Side-chain substitutions in a minibinder against a curlin repeat protein

The binder covered a patch of strands and adjoining loops on a curlin associated repeat-containing protein from Enterobacterales. This surface presented tyrosine rings and a leucine among small and polar residues. All structures and binding effects were computed, not measured.

Target: MKLWKIVAVSALVVSGSAFATSPGHGGGGSDHGHNPPTSTVPTFTATQWNSEIQIYQQGTANLANATQSGAQKSLTAISQDGYRNSAGTNQTGDGSLISVVQKGDYNGANVSQSANGSKVLVSQNGSGNYAQASQGANGSLTSITQVGTANLAYASQN

Starting binder: SEEEEAAAFARLYELLGRLFNAAQALAQAGFRSPRALRRLKRAYRELDAHIRENSRNPVIRDYREKIRVFYEQYVARAQ

Modelled complex:
């Protein structure tokens, strides 16, 4: 088995600009204690993000294959938590978002987006659910939410 | 086995993708392409065969009626 182009999200340096100075456990209240001041976090001031792929995987044998071709100012985000979930995305549209969230076992998603200024959101929670979205209509939203077992969804916007 | 189950789901999703891609091509041709219709029919037969071969898995078995309904709706549009 081979894994293609898995990019771990290193947390955009944007987290440095959103850092709260609340001390961890020393401030007398609740605090997550993880965010340093922005002056200690590297920034990409000389580098401009045009498009981004974010992949987060938790669990076992999950597969993500995200491709961006010529997409400008676009984001693909894939989050998998569980066992043998599979997500494939192909994004060519500008100013567009793909978000795939899979929780559970053997969920499958296949997303193709060529539309500009558009969003595809896929959320699967359960076992053996499958979703396929093909979006070519500009300024549009495709949203698929599956909860349970063996649910099948197909959405085509063109 | 776990390996057999994993392979069955991986193949299921590959074949589901082929079915939906063929359906999209038929719709983009206005449901008037004999070539796209033949592609859809082949994708359906291969997918149905795979589901039948793996019907002991109840999750996979549950797909059979769903793909049949989807397929018949597309074929009816091509009449």

The 79-residue binder met the target through helices 1 and 3. Each design altered the incumbent, the best binder up to that point, which was initially the starting sequence. All substitutions were in the binder.

1. Alanine 6 to histidine with phenylalanine 20 to leucine was predicted to impair binding severely. His6 added a hydrogen bond to target Arg84, but Leu20 lost target Leu152 while keeping Tyr130, Gln132 and Tyr154. The smaller side chain may have underfilled this site.

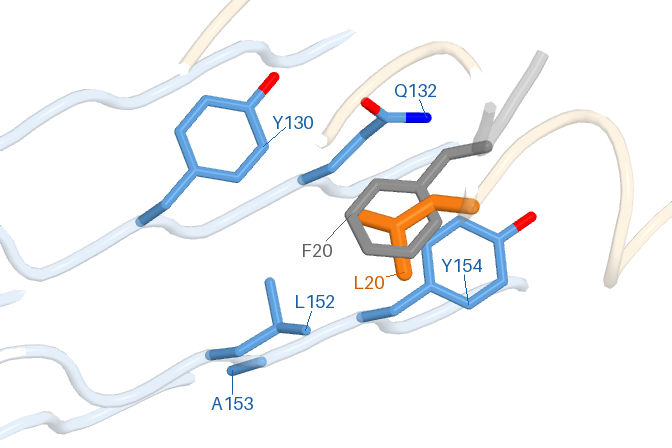
Phenylalanine 20 to leucine near target Tyr130, Gln132, Leu152 and Tyr154, with the old side chain gray, the new one orange and target residues blue. In every panel, a dashed line is a polar contact in that particular model; some don't hold up in repeat predictions, and the text doesn't count them.

2. Glutamate 2 to valine with phenylalanine 70 to threonine left predicted affinity about the same. Position 2 still only grazed target Tyr83 and Tyr106. Thr70 gave up the packing against target Tyr154, suggesting that this contact was dispensable.

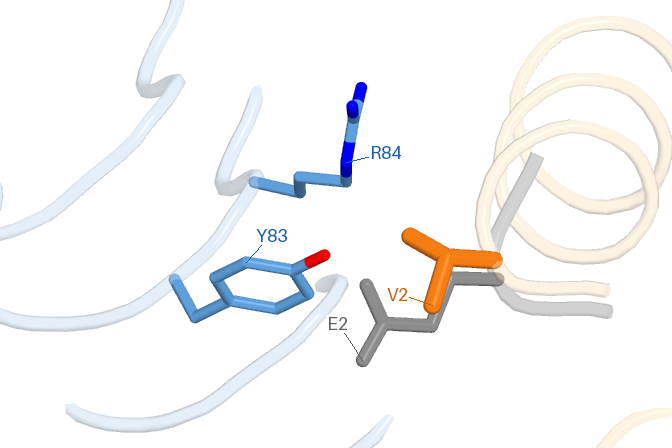
Glutamate 2 to valine near target Tyr83 and Arg84.

3. With phenylalanine 9 to leucine and phenylalanine 70 to leucine, predicted affinity decreased sharply. Leu9 still met target Tyr106, whereas Leu70 had no lasting contact. Since Thr70 had been tolerated, losing the ring at position 9 was the likelier cause.

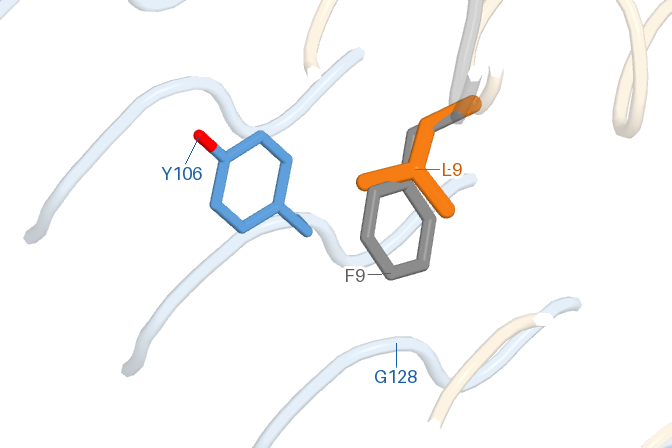
Phenylalanine 9 to leucine near target Tyr106 and Gly128.

4. Glutamate 2 to asparagine with tyrosine 13 to threonine had a roughly neutral predicted effect. Thr13 kept target Tyr130 but lost the hydrogen bonds to the target's Tyr106 and Gly128 backbone and the packing along Tyr106 to Gly108. A new hydrogen bond from binder Glu5 to target Tyr106 may have compensated.

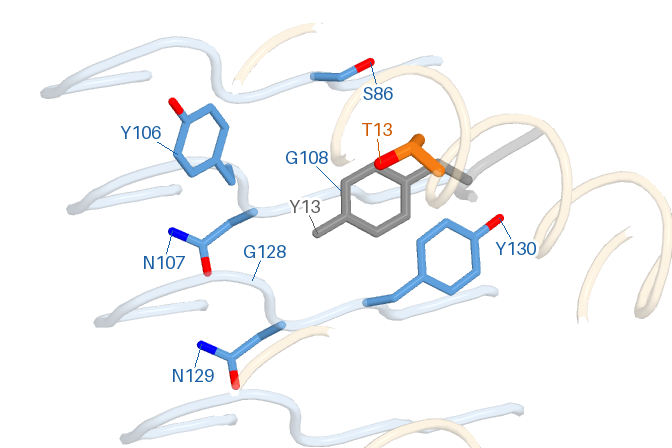
Tyrosine 13 to threonine near target Tyr106, Asn107, Gly108, Gly128 and Tyr130.

5. Glutamine 24 to asparagine with tyrosine 63 to phenylalanine was predicted to diminish binding greatly. The shorter Asn24 lost the hydrogen bond to target Ser134. Phe63 stayed packed but, lacking a hydroxyl, lost the bonds to the target's Gly128 and Tyr130 backbone. Either loss could have contributed.

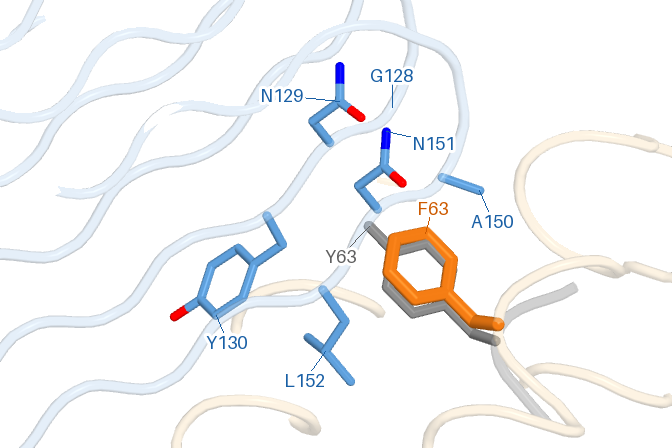
Tyrosine 63 to phenylalanine near target Gly128, Tyr130, Ala150 and Leu152.

6. For glutamine 28 to tryptophan with phenylalanine 70 to leucine, the predicted effect was negative. Gln28 had brushed target Asn158 and Phe70 had rested against target Tyr154; neither replacement held a contact. Given the tolerance of Thr70, these losses explained the result poorly.

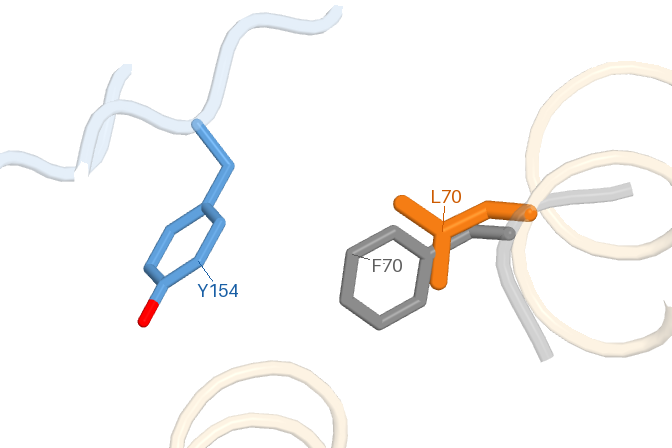
Phenylalanine 70 to leucine near target Tyr154.

7. Phenylalanine 9 to lysine with glutamine 24 to asparagine strongly decreased predicted affinity. The binder shifted on the target, and Asn24 again failed to bond to target Ser134. Lys9 still touched target Tyr106, although a flexible chain was probably a poor substitute for a flat ring.

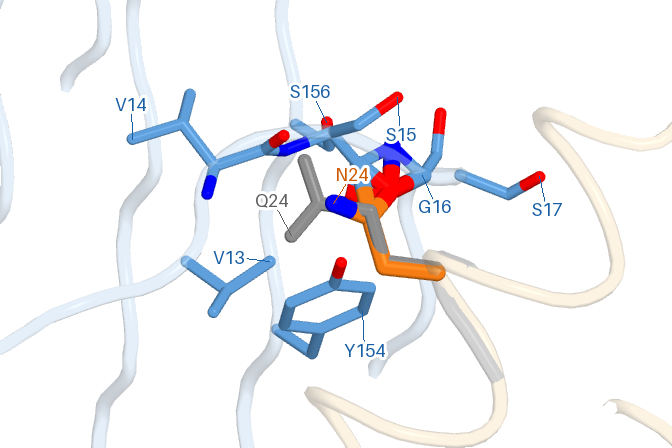
Glutamine 24 to asparagine near target Val13 to Ser17, Tyr154 and Ser156, with the old binder superimposed on the new pose.

8. Alanine 6 to glutamate with glutamine 28 to asparagine had a strongly negative predicted effect. Glu6 formed a salt bridge with target Arg84, and Asn28 had no persistent contact. As in design 1, binder Gln24 traded target Ser134 for Tyr154 and Ser156, so enlarging position 6 may have disturbed the helix's seating.

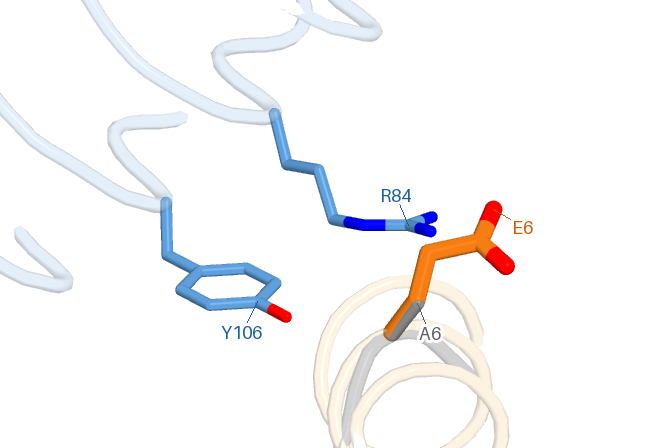
Alanine 6 to glutamate near target Arg84 and Tyr106, with the old binder superimposed on the new pose.

9. Tyrosine 13 to leucine with tyrosine 63 to alanine was predicted to impair binding severely. The binder could not be placed reliably, so its contacts were unknown. Both original rings had lain against target Tyr130, and removing them together may have dismantled the center of the interface.

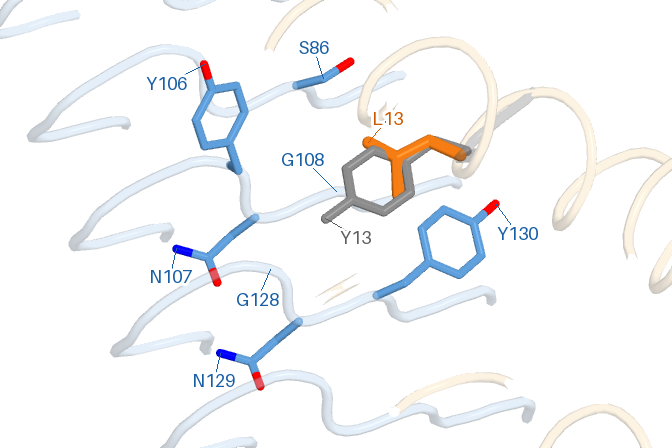
Tyrosine 13 to leucine near target Tyr106, Gly108, Gly128 and Tyr130, with the variant superimposed on the earlier pose.

10. Glutamate 5 to arginine with tyrosine 13 to phenylalanine was predicted to improve binding, and this design became the incumbent. Phe13 kept its packing against target Tyr106, Asn107, Gly108 and Tyr130 without the backbone hydrogen bonds. Arg5, like Glu5, lay against target Tyr106, where a cation might suit the ring better. Binder Glu2 gained packing with target Tyr83.

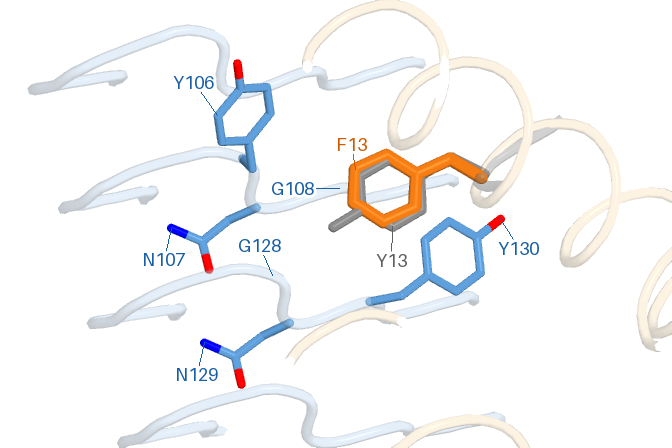
Tyrosine 13 to phenylalanine near target Tyr106, Asn107, Gly108 and Tyr130.

11. After alanine 6 to asparagine and leucine 16 to arginine, predicted affinity decreased steeply. Asn6 gained hydrogen bonds to target Tyr83 and Tyr106, but Arg16 lost target Leu152, and binder Phe13 lost target Asn107 and Gly108. A long, charged side chain plausibly fitted poorly at nonpolar position 16.

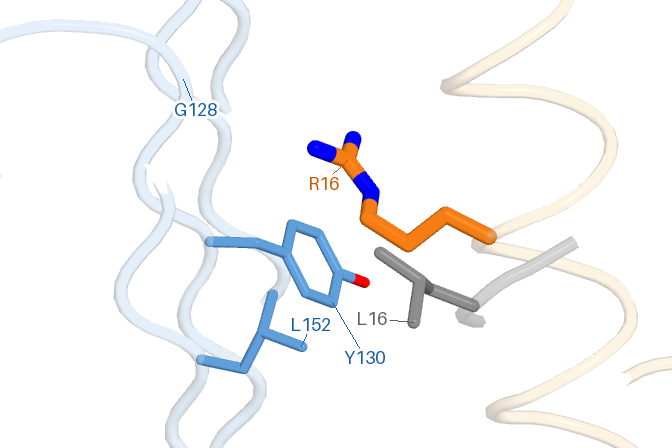
Leucine 16 to arginine near target Gly128, Tyr130 and Leu152.

12. Phenylalanine 13 to tyrosine with aspartate 62 to threonine made little predicted difference. Tyr13 restored a hydrogen bond to the target's Tyr106 backbone, and Thr62 settled against target Ala150. The hydroxyl thus seemed optional, hinting that Arg5 had contributed to the gain in design 10.

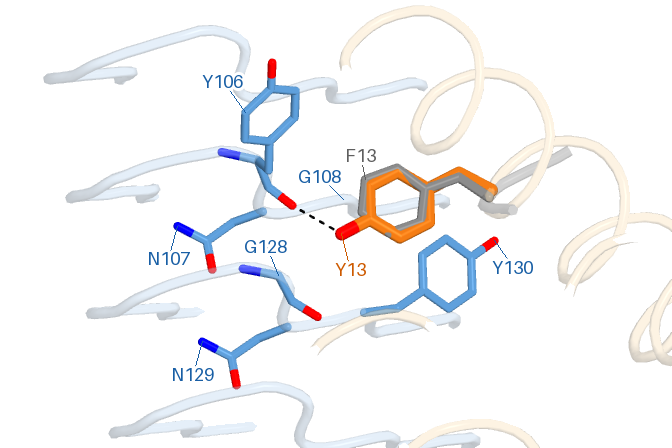
Phenylalanine 13 to tyrosine near target Tyr106, Asn107, Gly108 and Tyr130.

13. Leucine 16 to methionine with lysine 66 to leucine was predicted to diminish binding greatly. Met16 kept target Tyr130 and Leu152. Leu66 also kept target Leu152 but could not replace the lysine's hydrogen bond to the target's Ala150 backbone, the clearest candidate for the decline.

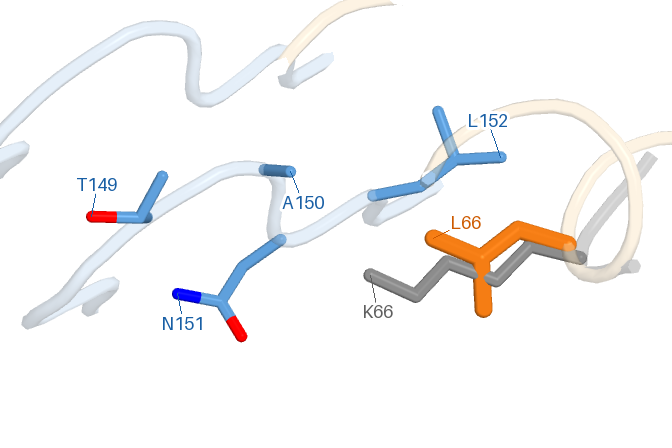
Lysine 66 to leucine near target Thr149, Ala150 and Leu152.

14. For tyrosine 63 to asparagine with phenylalanine 70 to tyrosine, the predicted effect was strongly negative. Asn63 lost the backbone bonds and the packing against target Tyr130, Ala150 and Leu152, while Tyr70 only skimmed target Tyr154. Binder Gln24 also released target Ser134. The missing ring at position 63 probably mattered most.

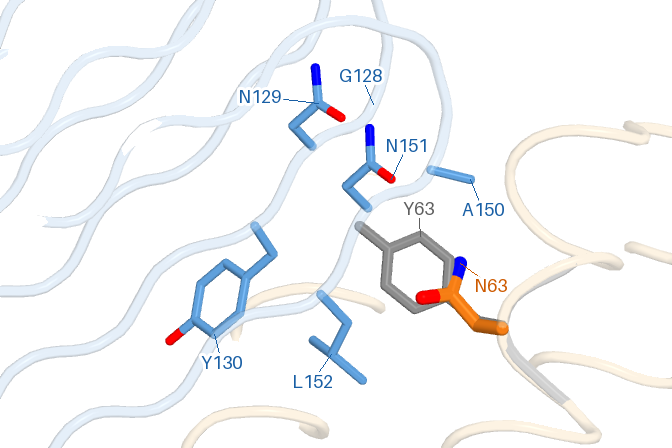
Tyrosine 63 to asparagine near target Gly128, Tyr130, Ala150 and Leu152.

15. Phenylalanine 9 to tyrosine with glycine 17 to arginine was predicted to boost binding, and both joined the incumbent. Tyr9 preserved ring packing against target Tyr106. Gly17 had scarcely met the target, whereas Arg17 reached target Asn110. Added contact and arginine's greater helix propensity may have helped, although neither substitution was tested alone.

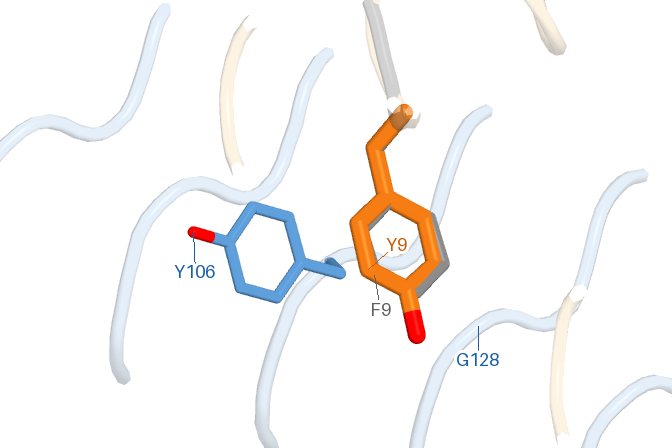
Phenylalanine 9 to tyrosine near target Tyr106 and Gly128.

16. With alanine 22 to leucine and tyrosine 63 to phenylalanine, predicted affinity was essentially unchanged. Position 22 stayed off the interface. Phe63 lost the backbone bonds but kept target Tyr130, Ala150 and Leu152. The ring apparently sufficed here, pointing to Asn24 as the larger liability in design 5.

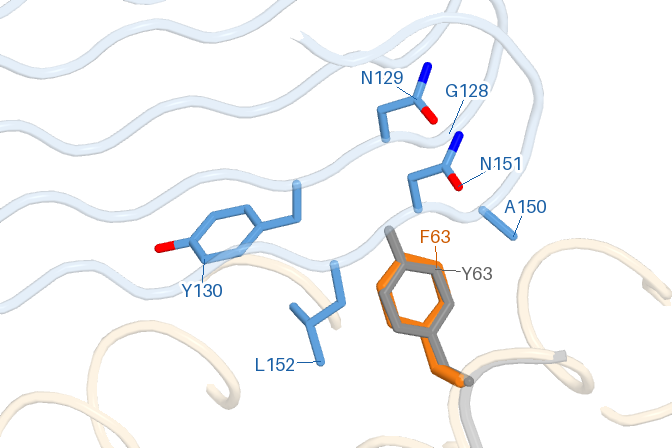
Tyrosine 63 to phenylalanine near target Gly128, Tyr130, Ala150 and Leu152.

17. Leucine 16 to asparagine with tyrosine 74 to phenylalanine was predicted to impair binding. Asn16 kept target Tyr130 but lost Leu152, suggesting that a short polar group covered this patch poorly. Phe74 lost a marginal contact with target Tyr154.

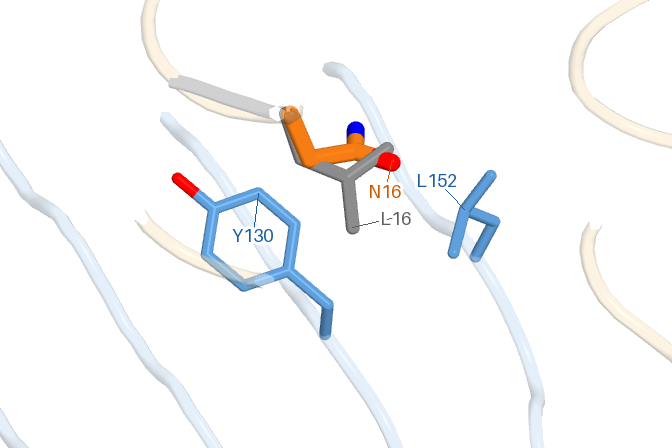
Leucine 16 to asparagine near target Tyr130 and Leu152.

18. Arginine 17 to glycine with phenylalanine 20 to leucine decreased predicted affinity. Gly17 gave up target Asn110, and Leu20 again lost target Leu152. As in design 1, binder Tyr63 parted from the target's Tyr130 side chain and binder Gln24 from target Ser134, suggesting that Phe20 supported neighboring contacts.

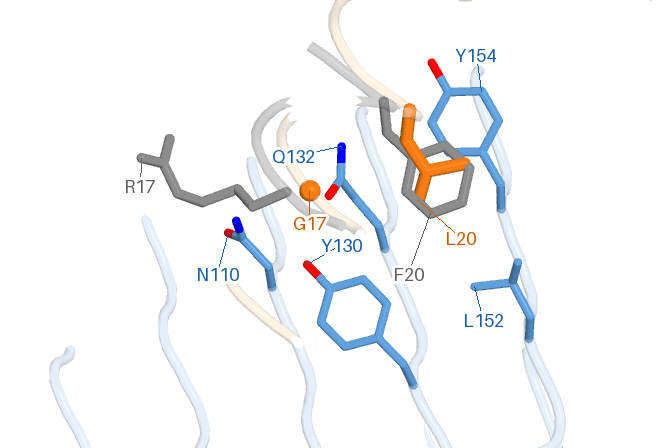
Phenylalanine 20 to leucine and arginine 17 to glycine near target Asn110, Tyr130, Gln132, Leu152 and Tyr154.

Design 15 was the best overall and was predicted to bind better than the start, with a confidently modelled interface. It carried glutamate 5 to arginine, phenylalanine 9 to tyrosine, tyrosine 13 to phenylalanine and glycine 17 to arginine.

Final binder: SEEERAAAYARLFELLRRLFNAAQALAQAGFRSPRALRRLKRAYRELDAHIRENSRNPVIRDYREKIRVFYEQYVARAQ

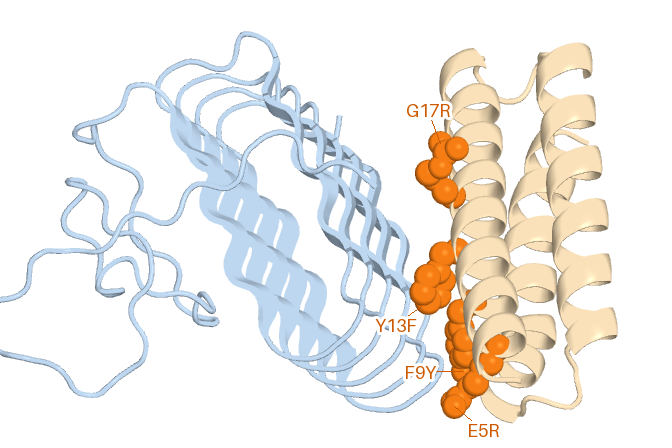
The final complex, with the target pale blue, the binder pale orange and side chains that differ from the start as orange spheres.

Because substitutions came in pairs, preferences at single positions remained inferences. The predictions favored nonpolar cover of target Tyr130 and Leu152 by binder Leu16, Phe20 and a ring at position 63, together with a ring at position 9 against target Tyr106. Around these, they favored Gln24 reaching target Ser134, Lys66 bonding to the target's Ala150 backbone, and a small Ala6 beside target Arg84. Arginines at binder positions 5 and 17 accompanied the gains. Positions 2, 13 and 70 tolerated some smaller side chains, and the hydroxyls at 13 and 63 appeared optional. The predictions disfavored shrinking positions 20, 24 or 63, placing polar groups at 16, and enlarging position 6, even when that added a hydrogen bond or salt bridge.